Researcher: The target is the flagellar protein FliT from Pandoraea: MNSATELLSHYELIAGLTQNMLRAARDGDWDGLIELEKQYRARVDELKPVDAQVPLDDSQRARKHAVIRRILDDDARIRDLATPHLMHLDRLLRSSHQRRALQEAYGNSR

The starting minibinder is: MSRIERLSRGEREEAYRALRRFLKEFGRKVYWLAKNDPELYALYLELRARHPDFDDDFEDEDERRRRRR

Backbone model:
Amino acid sequence: MNSATELLSHYELIAGLTQNMLRAARDGDWDGLIELEKQYRARVDELKPVDAQVPLDDSQRARKHAVIRRILDDDARIRDLATPHLMHLDRLLRSSHQRRALQEAYGNSR
Amino acid sequence: MSRIERLSRGEREEAYRALRRFLKEFGRKVYWLAKNDPELYALYLELRARHPDFDDDFEDEDERRRRRR
């Protein structure tokens, strides 16, 4: 990746991945979401060594800014959908721990 | 009863760990994308403050502790 056009195309691909991730989250397809994140992280990691080294004019910087803003919006929406699911799992796991601890402490006398 | 409530305890643990790792890794990459633009970074911080999974900031604190000032 060695031109402004190629860099911006990469940013657009990343935004496309986050849009697909949002669709997966909306559908409750958590396995699909996790698989898409692997593609997303690989693409971001490809940007890291070159992002600061590719000169951009004002129009290209504005384009990059707009694309990253879309990614941030998608992240927030994905977190809004994923966090209640995570909290529900956490509650069920904590409830199971409490019941098991009580059974081990008082199981024979109850 | 939801699909999650029908999972075994082991399946729930695996789902929890996978999703928590996802939120952490996804957030770290989002941070890297936003950190060098002041407007985007301000937005990133606002969005992080709104979500319960901002407990992942504790790992940033662990990172700080590991460096030992």
């Amino acid at each position: 990746m060695n031109s402004a056009t190629e860099l911006l195309s990469h940013y657009e691909l990343i935004a496309g991945l986050t849009q697909n991730m949002l669709r997966a989250a909306r559908d409750g397809d958590w396995d699909g979401l996790i698989e898409l994140e692997k593609q997303y992280r690989a693409r971001v990691d490809e940007l890291k060594p070159v992002d600061a080294q590719v000169p951009l004019d004002d129009s290209q910087r504005a384009r990059k800014h707009a694309v990253i803003r879309r990614i941030l919006d998608d992240d927030a929406r994905i977190r809004d959908l994923a966090t209640p699911h995570l909290m529900h799992l956490d509650r069920l796991l904590r409830s199971s721990h409490q019941r098991r601890a009580l059974q081990e402490a008082y199981g024979n006398s109850r | 009863m939801s699909r999650i409530e029908r999972l075994s305890r082991g399946e729930r643990e695996e789902a929890y760990r996978a999703l928590r790792r996802f939120l952490k890794e996804f957030g770290r990459k989002v941070y890297w994308l936003a950190k060098n633009d002041p407007e985007l970074y301000a937005l990133y911080l606002e969005l992080r403050a709104r979500h319960p999974d901002f407990d992942d900031d504790f790992e940033d604190e662990d990172e700080r502790r590991r460096r030992r000032r």

How does it sit?

Modeller: Every structure and effect on binding here is a model's prediction, untested by any assay. The binder's first helix runs from the target's L89 and L93 to its Y40 and V44, with binder F22 and F26 near target M21 and I78 midway. Its second helix lies along the target's H65, L72 and A76.

Researcher: What does the binder mutation Y16R do? The tyrosine lies against the target's L86, L89, D90 and L93.

Modeller: Predicted affinity holds steady, so the starting design remains the current lead. Arginine keeps those neighbours and forms a salt bridge with D90, perhaps just repaying the loss of the ring.

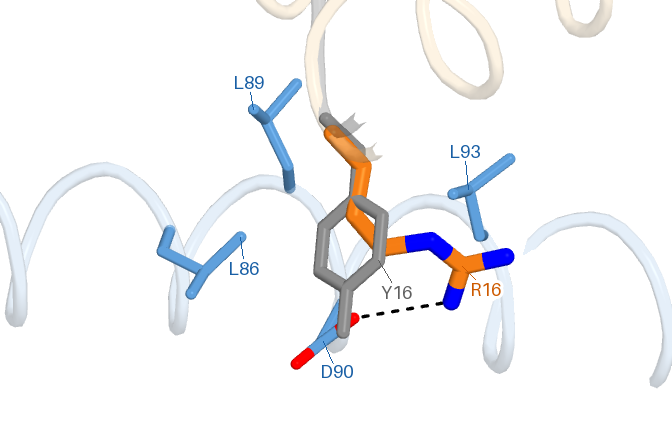
Y16R beside target L86, L89, D90 and L93, with the old side chain gray, the new one orange and target residues blue. In every panel, a dashed line is a polar contact in that particular model; the discussion ignores those that don't recur across predictions.

Researcher: And R9E/F22A/L33A/A34N? R9 grazes target L93, and F22 nestles among target M21, L33, I34, E37 and I78. The binder's own L33 meets Y11, Y40, V44 and I71, while A34 touches L72.

Modeller: Predicted affinity falls sharply. E9 pairs with target R100 and N34 meets I68, but A22 retains only I34 and E37, and A33 merely brushes V44. Shrinking two large hydrophobic side chains probably leaves gaps, though the mutations' effects cannot be separated.

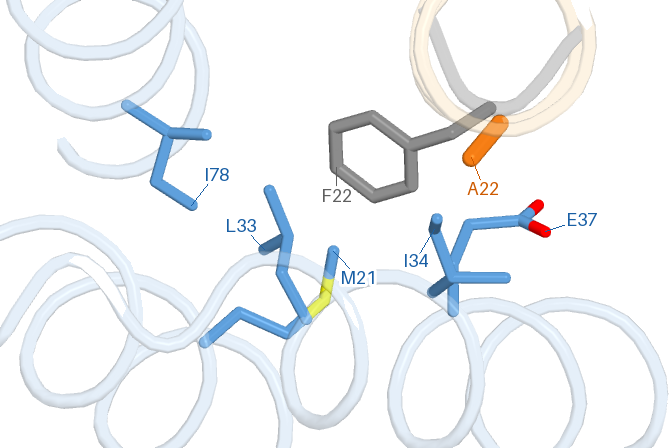
F22A with target M21, L33, I34, E37 and I78.

Researcher: What about R12Y, where arginine rests on target L89, L92 and L93?

Modeller: There is no real change in predicted affinity. Tyrosine covers L89 and L92 without L93, so a ring seems to serve about as well as arginine's long aliphatic stem.

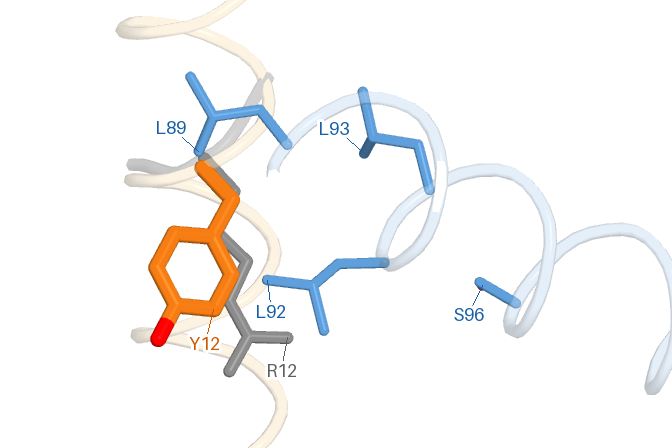
R12Y near target L89, L92 and L93.

Researcher: Take A15N/L19Y/R20Q/F22I. On the target, A15 touches L89, L19 meets H85 and L86, R20 skims L86, and F22 sits by M21 and I78.

Modeller: Predicted affinity falls. N15 hardly reaches L89, Q20 touches L86, and Y19 shifts to W30, I34 and L89. I22 loses target M21, L33 and I78, as alanine did. Reach may matter there as well as hydrophobicity, although the other mutations could contribute.

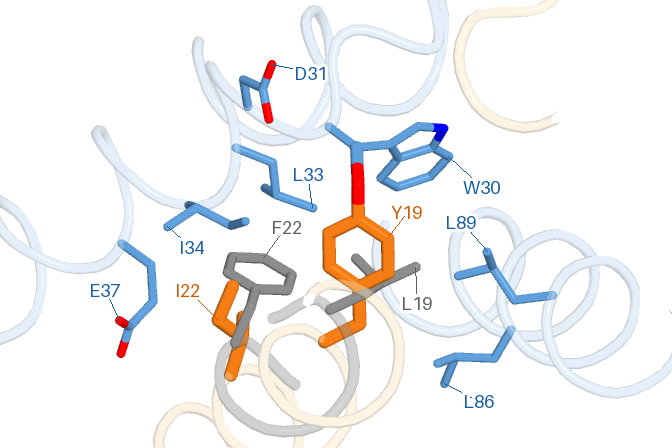
L19Y and F22I with target W30, I34, E37 and L89.

Researcher: How does S2G/E5Q/F26G/P52A fare? F26 contacts target T18, M21, Y40, D75 and I78. E5 brushes H88 and L92, while S2 and P52 have no lasting partner.

Modeller: This variant's predicted affinity falls. Glycine 26 makes only glancing contacts, and the other new residues make no steady ones. F26G is the likeliest cause, since glycine both vacates the ring's space and tends to loosen a helix.

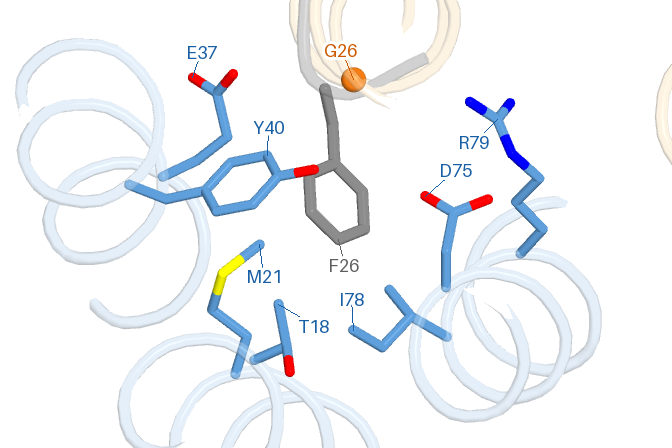
F26G amid target T18, M21, Y40, D75 and I78.

Researcher: Consider Y16R/A18R/R20V/D53E. Y16 lies by target D90 and its neighbouring leucines, A18 grazes I34, R20 skims L86, and D53 forms a salt bridge with R79.

Modeller: Predicted affinity stays level. R16 pairs with target D90, R18 with D31, and V20 touches L86. E53 gives up the R79 bridge, so gains and losses may cancel.

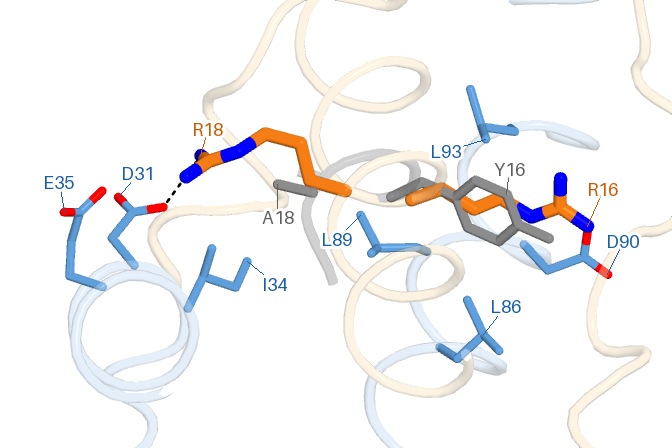
Y16R and A18R with target D31, I34, L86 and D90.

Researcher: What happens with L47I? This second-helix leucine touches target L72 and A76.

Modeller: Predicted affinity rises, and the variant becomes the current lead. Isoleucine has the same partners, so local contacts don't explain the gain. Elsewhere, binder R20 and F54 settle against target L86, and F54 against M87, possibly reflecting a small shift in how the binder sits.

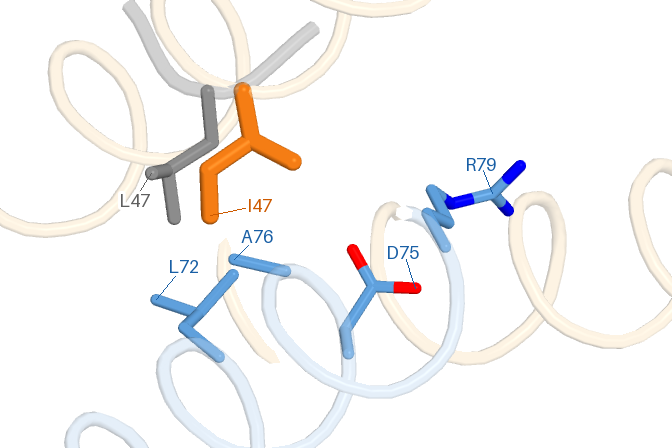
L47I beside target L72 and A76.

Researcher: On that background, what of R12M/W32M/E39L/R50E? R12 covers target L89, L92 and L93, and W32 meets V44, L47, K48 and D51. E39 and R50 form salt bridges with R69 and D80, respectively.

Modeller: Predicted affinity falls against the current lead. M12 loses L89, M32 keeps only K48, and both bridges disappear. E50 also replaces a positive charge with a negative one near acidic D80. The lost charge pairs are plausible causes, but neither is tested alone.

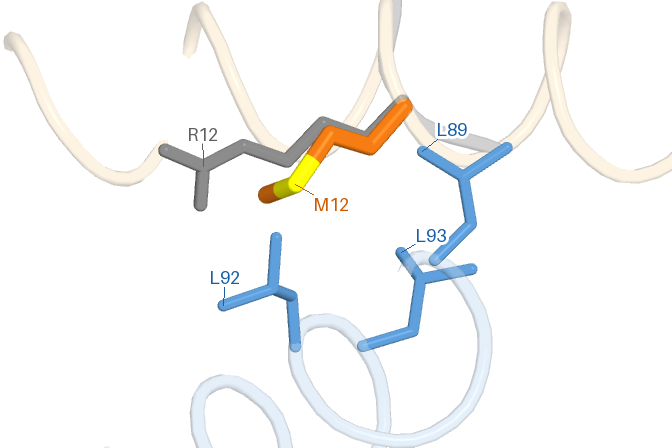
R12M against target L89, L92 and L93.

Researcher: And I4T/R12W/D57W/F58K? I4 touches target H85, H88, L89 and L92, beside R12's leucine patch. D57 has no steady partner, and F58 only grazes D90 and R94.

Modeller: Predicted affinity is essentially unchanged. T4 loses L92, W12 covers the same leucines as arginine, and W57 and K58 form no lasting contacts. This end of the interface appears tolerant.

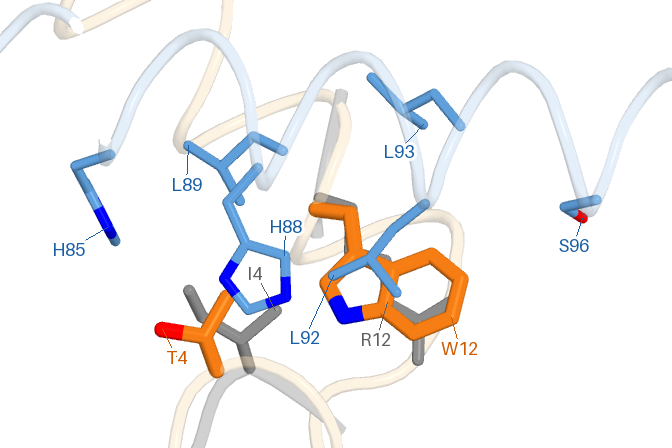
R12W and I4T with target H85, H88, L89, L92 and L93.

Researcher: What about L23H/L33M/H51Y/F58L? L23 has a backbone hydrogen bond to target R79, and binder L33 meets Y11, Y40, V44 and I71. H51 touches R79 and hydrogen-bonds to D80, while F58 brushes D90 and R94.

Modeller: Here predicted affinity falls. H23 and Y51 add hydrogen bonds to target R79 and A76, M33 trades V44 for I14, and L58 has no steady partner. The contacts offer no clear explanation, though binder F22 does lose target I34.

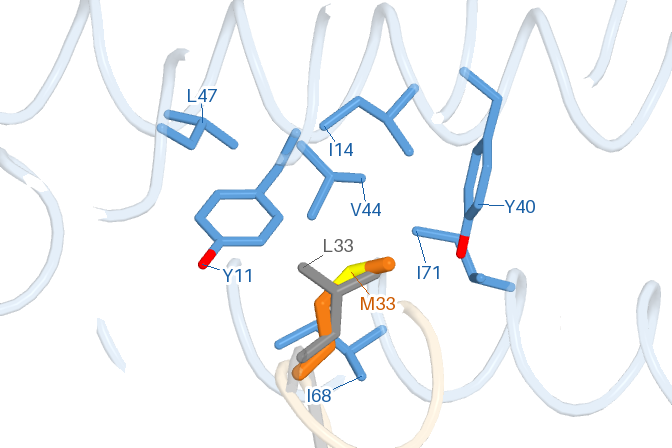
L33M among target Y11, I14, Y40, V44 and I71.

Researcher: Does L43M matter? The leucine leans on target L72.

Modeller: Predicted affinity barely moves. Methionine keeps L72 and also reaches R69, suggesting that either hydrophobic side chain suits this spot.

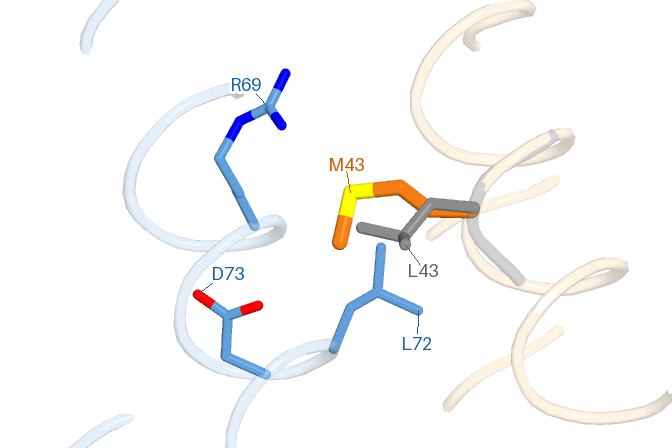
L43M next to target R69 and L72.

Researcher: Take E13Y/L23P/F26H/K29F. E13 touches target L93, L23 bonds to R79, and F26 lies among T18, M21, Y40, D75 and I78. K29 runs along Y40, R41 and V44 and pairs with D45.

Modeller: Predicted affinity falls steeply. Y13 keeps L93, and H26 hydrogen-bonds to Y40 and D75 but loses T18 and I78. F29 forfeits the D45 salt bridge. P23 loses the backbone bond and probably distorts the helix. Several of these costs may add up.

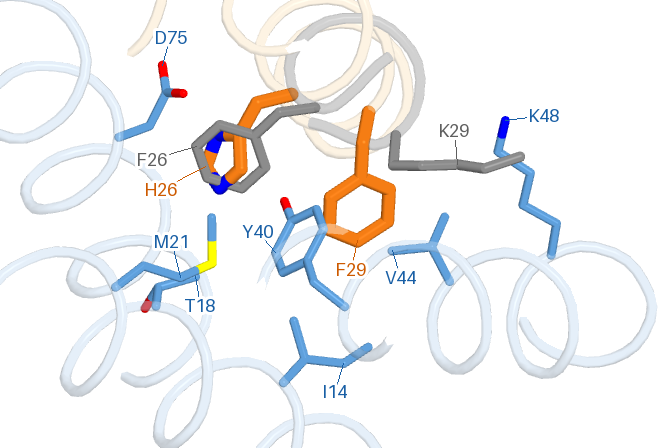
F26H and K29F with target M21, Y40, V44, K48 and D75.

Researcher: How about E13R/L19I/R48M/D60A? E13 touches target L93, and L19 meets A82, H85 and L86. R48 pairs with D75 but lies near positive R79, and D60 has no steady contact.

Modeller: Predicted affinity remains about the same. I19 keeps H85 and L86 and exchanges A82 for W30. M48 sheds both the attraction and the repulsion, which may balance. R13 sits near like-charged R100, and A60 has no regular partner.

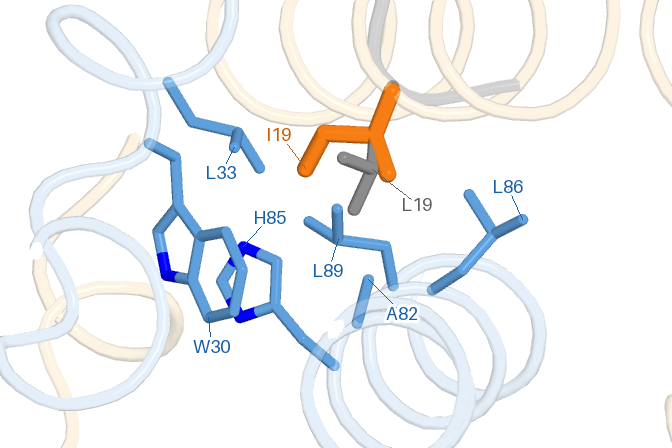
L19I with target W30, A82, H85 and L86.

Researcher: What does A15E/W32A/N36D/L40H give? A15 touches target L89, W32 covers V44, L47, K48 and D51, N36 has no lasting partner, and L40 meets H65, I68, R69 and L72.

Modeller: Predicted affinity rises, making this the current lead. E15 hydrogen-bonds to target H85. H40 bonds to both the side chain and backbone of H65 while keeping I68 and L72. A32 only skims V44 and K48, and D36 has no steady contact. Polar partners for the target's histidines may account for the gain, but no mutation is isolated.

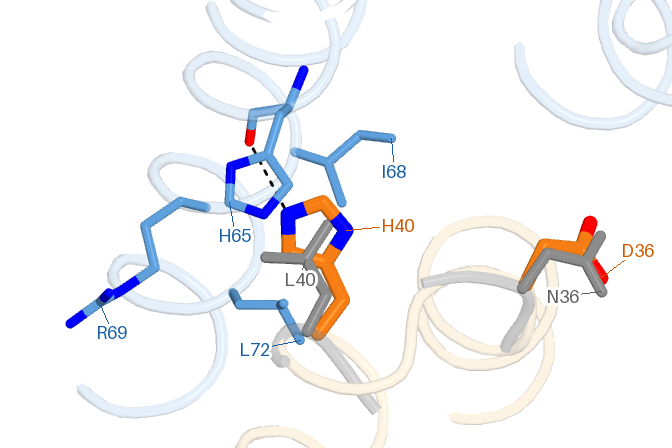
L40H and N36D, shown with target H65, I68, R69 and L72.

Researcher: From there, what about I47T, where isoleucine touches target L72 and A76?

Modeller: Predicted affinity is much the same. Threonine keeps only A76, while binder R50 gains a salt bridge with target D80. That may compensate, or the branching near the backbone that threonine shares with isoleucine may be what counts.

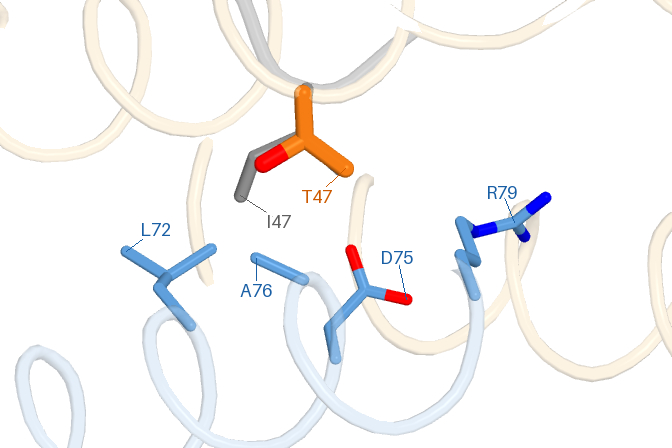
I47T beside target L72 and A76.

Researcher: And M1R? The methionine has no steady contact with the target.

Modeller: Predicted affinity shows no appreciable shift. Arginine finds no partner either, which is probably why the swap matters little.

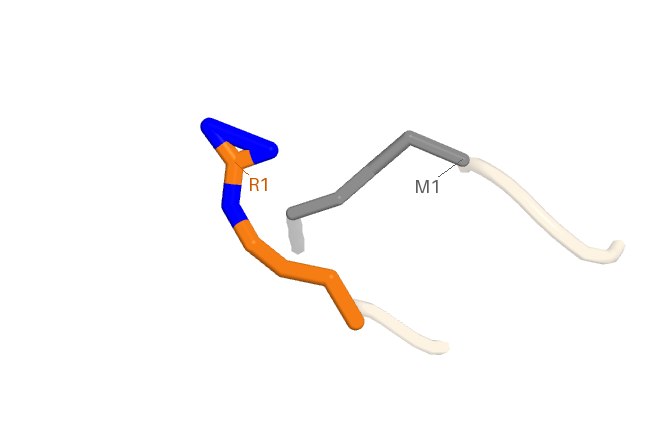
M1R, with no target residue close enough to draw.

Researcher: Which design is best overall?

Modeller: The one carrying A15E/W32A/N36D/L40H/L47I, with a confidently modelled interface and higher predicted affinity than the start: MSRIERLSRGEREEEYRALRRFLKEFGRKVYALAKDDPEHYALYLEIRARHPDFDDDFEDEDERRRRRR

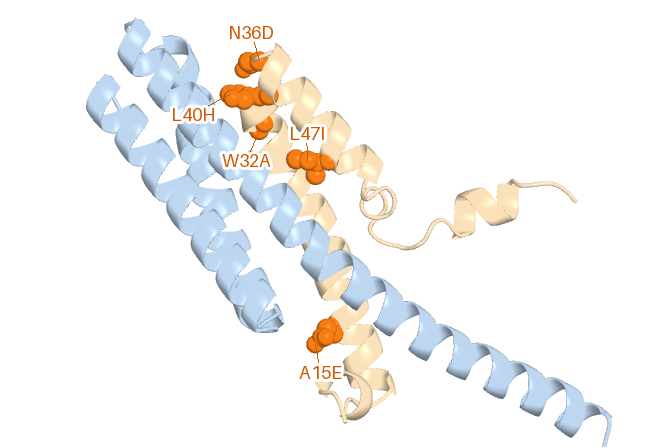
The final complex, with the target pale blue, the binder pale orange and side chains changed from the start as orange spheres.

Researcher: What does this target want from a binder?

Modeller: The predictions favor phenylalanines at binder positions 22 and 26, reaching target M21 and I78, and leucine at 33 against V44 and I71. They also favor keeping L23 by target R79 and K29 paired with D45. These preferences are inferred from variants with several mutations.

The clearest single gain comes from isoleucine replacing leucine at binder position 47, by target L72 and A76. Binder E15 and H40 appear to suit target H85 and H65 as hydrogen-bonding partners. Binder positions 12, 16 and 43 accept other long or bulky side chains, and W32 seems dispensable.

The predictions argue against shrinking the central hydrophobic residues, putting glycine or proline into the first helix, or counting on extra polar contacts to make up for lost packing.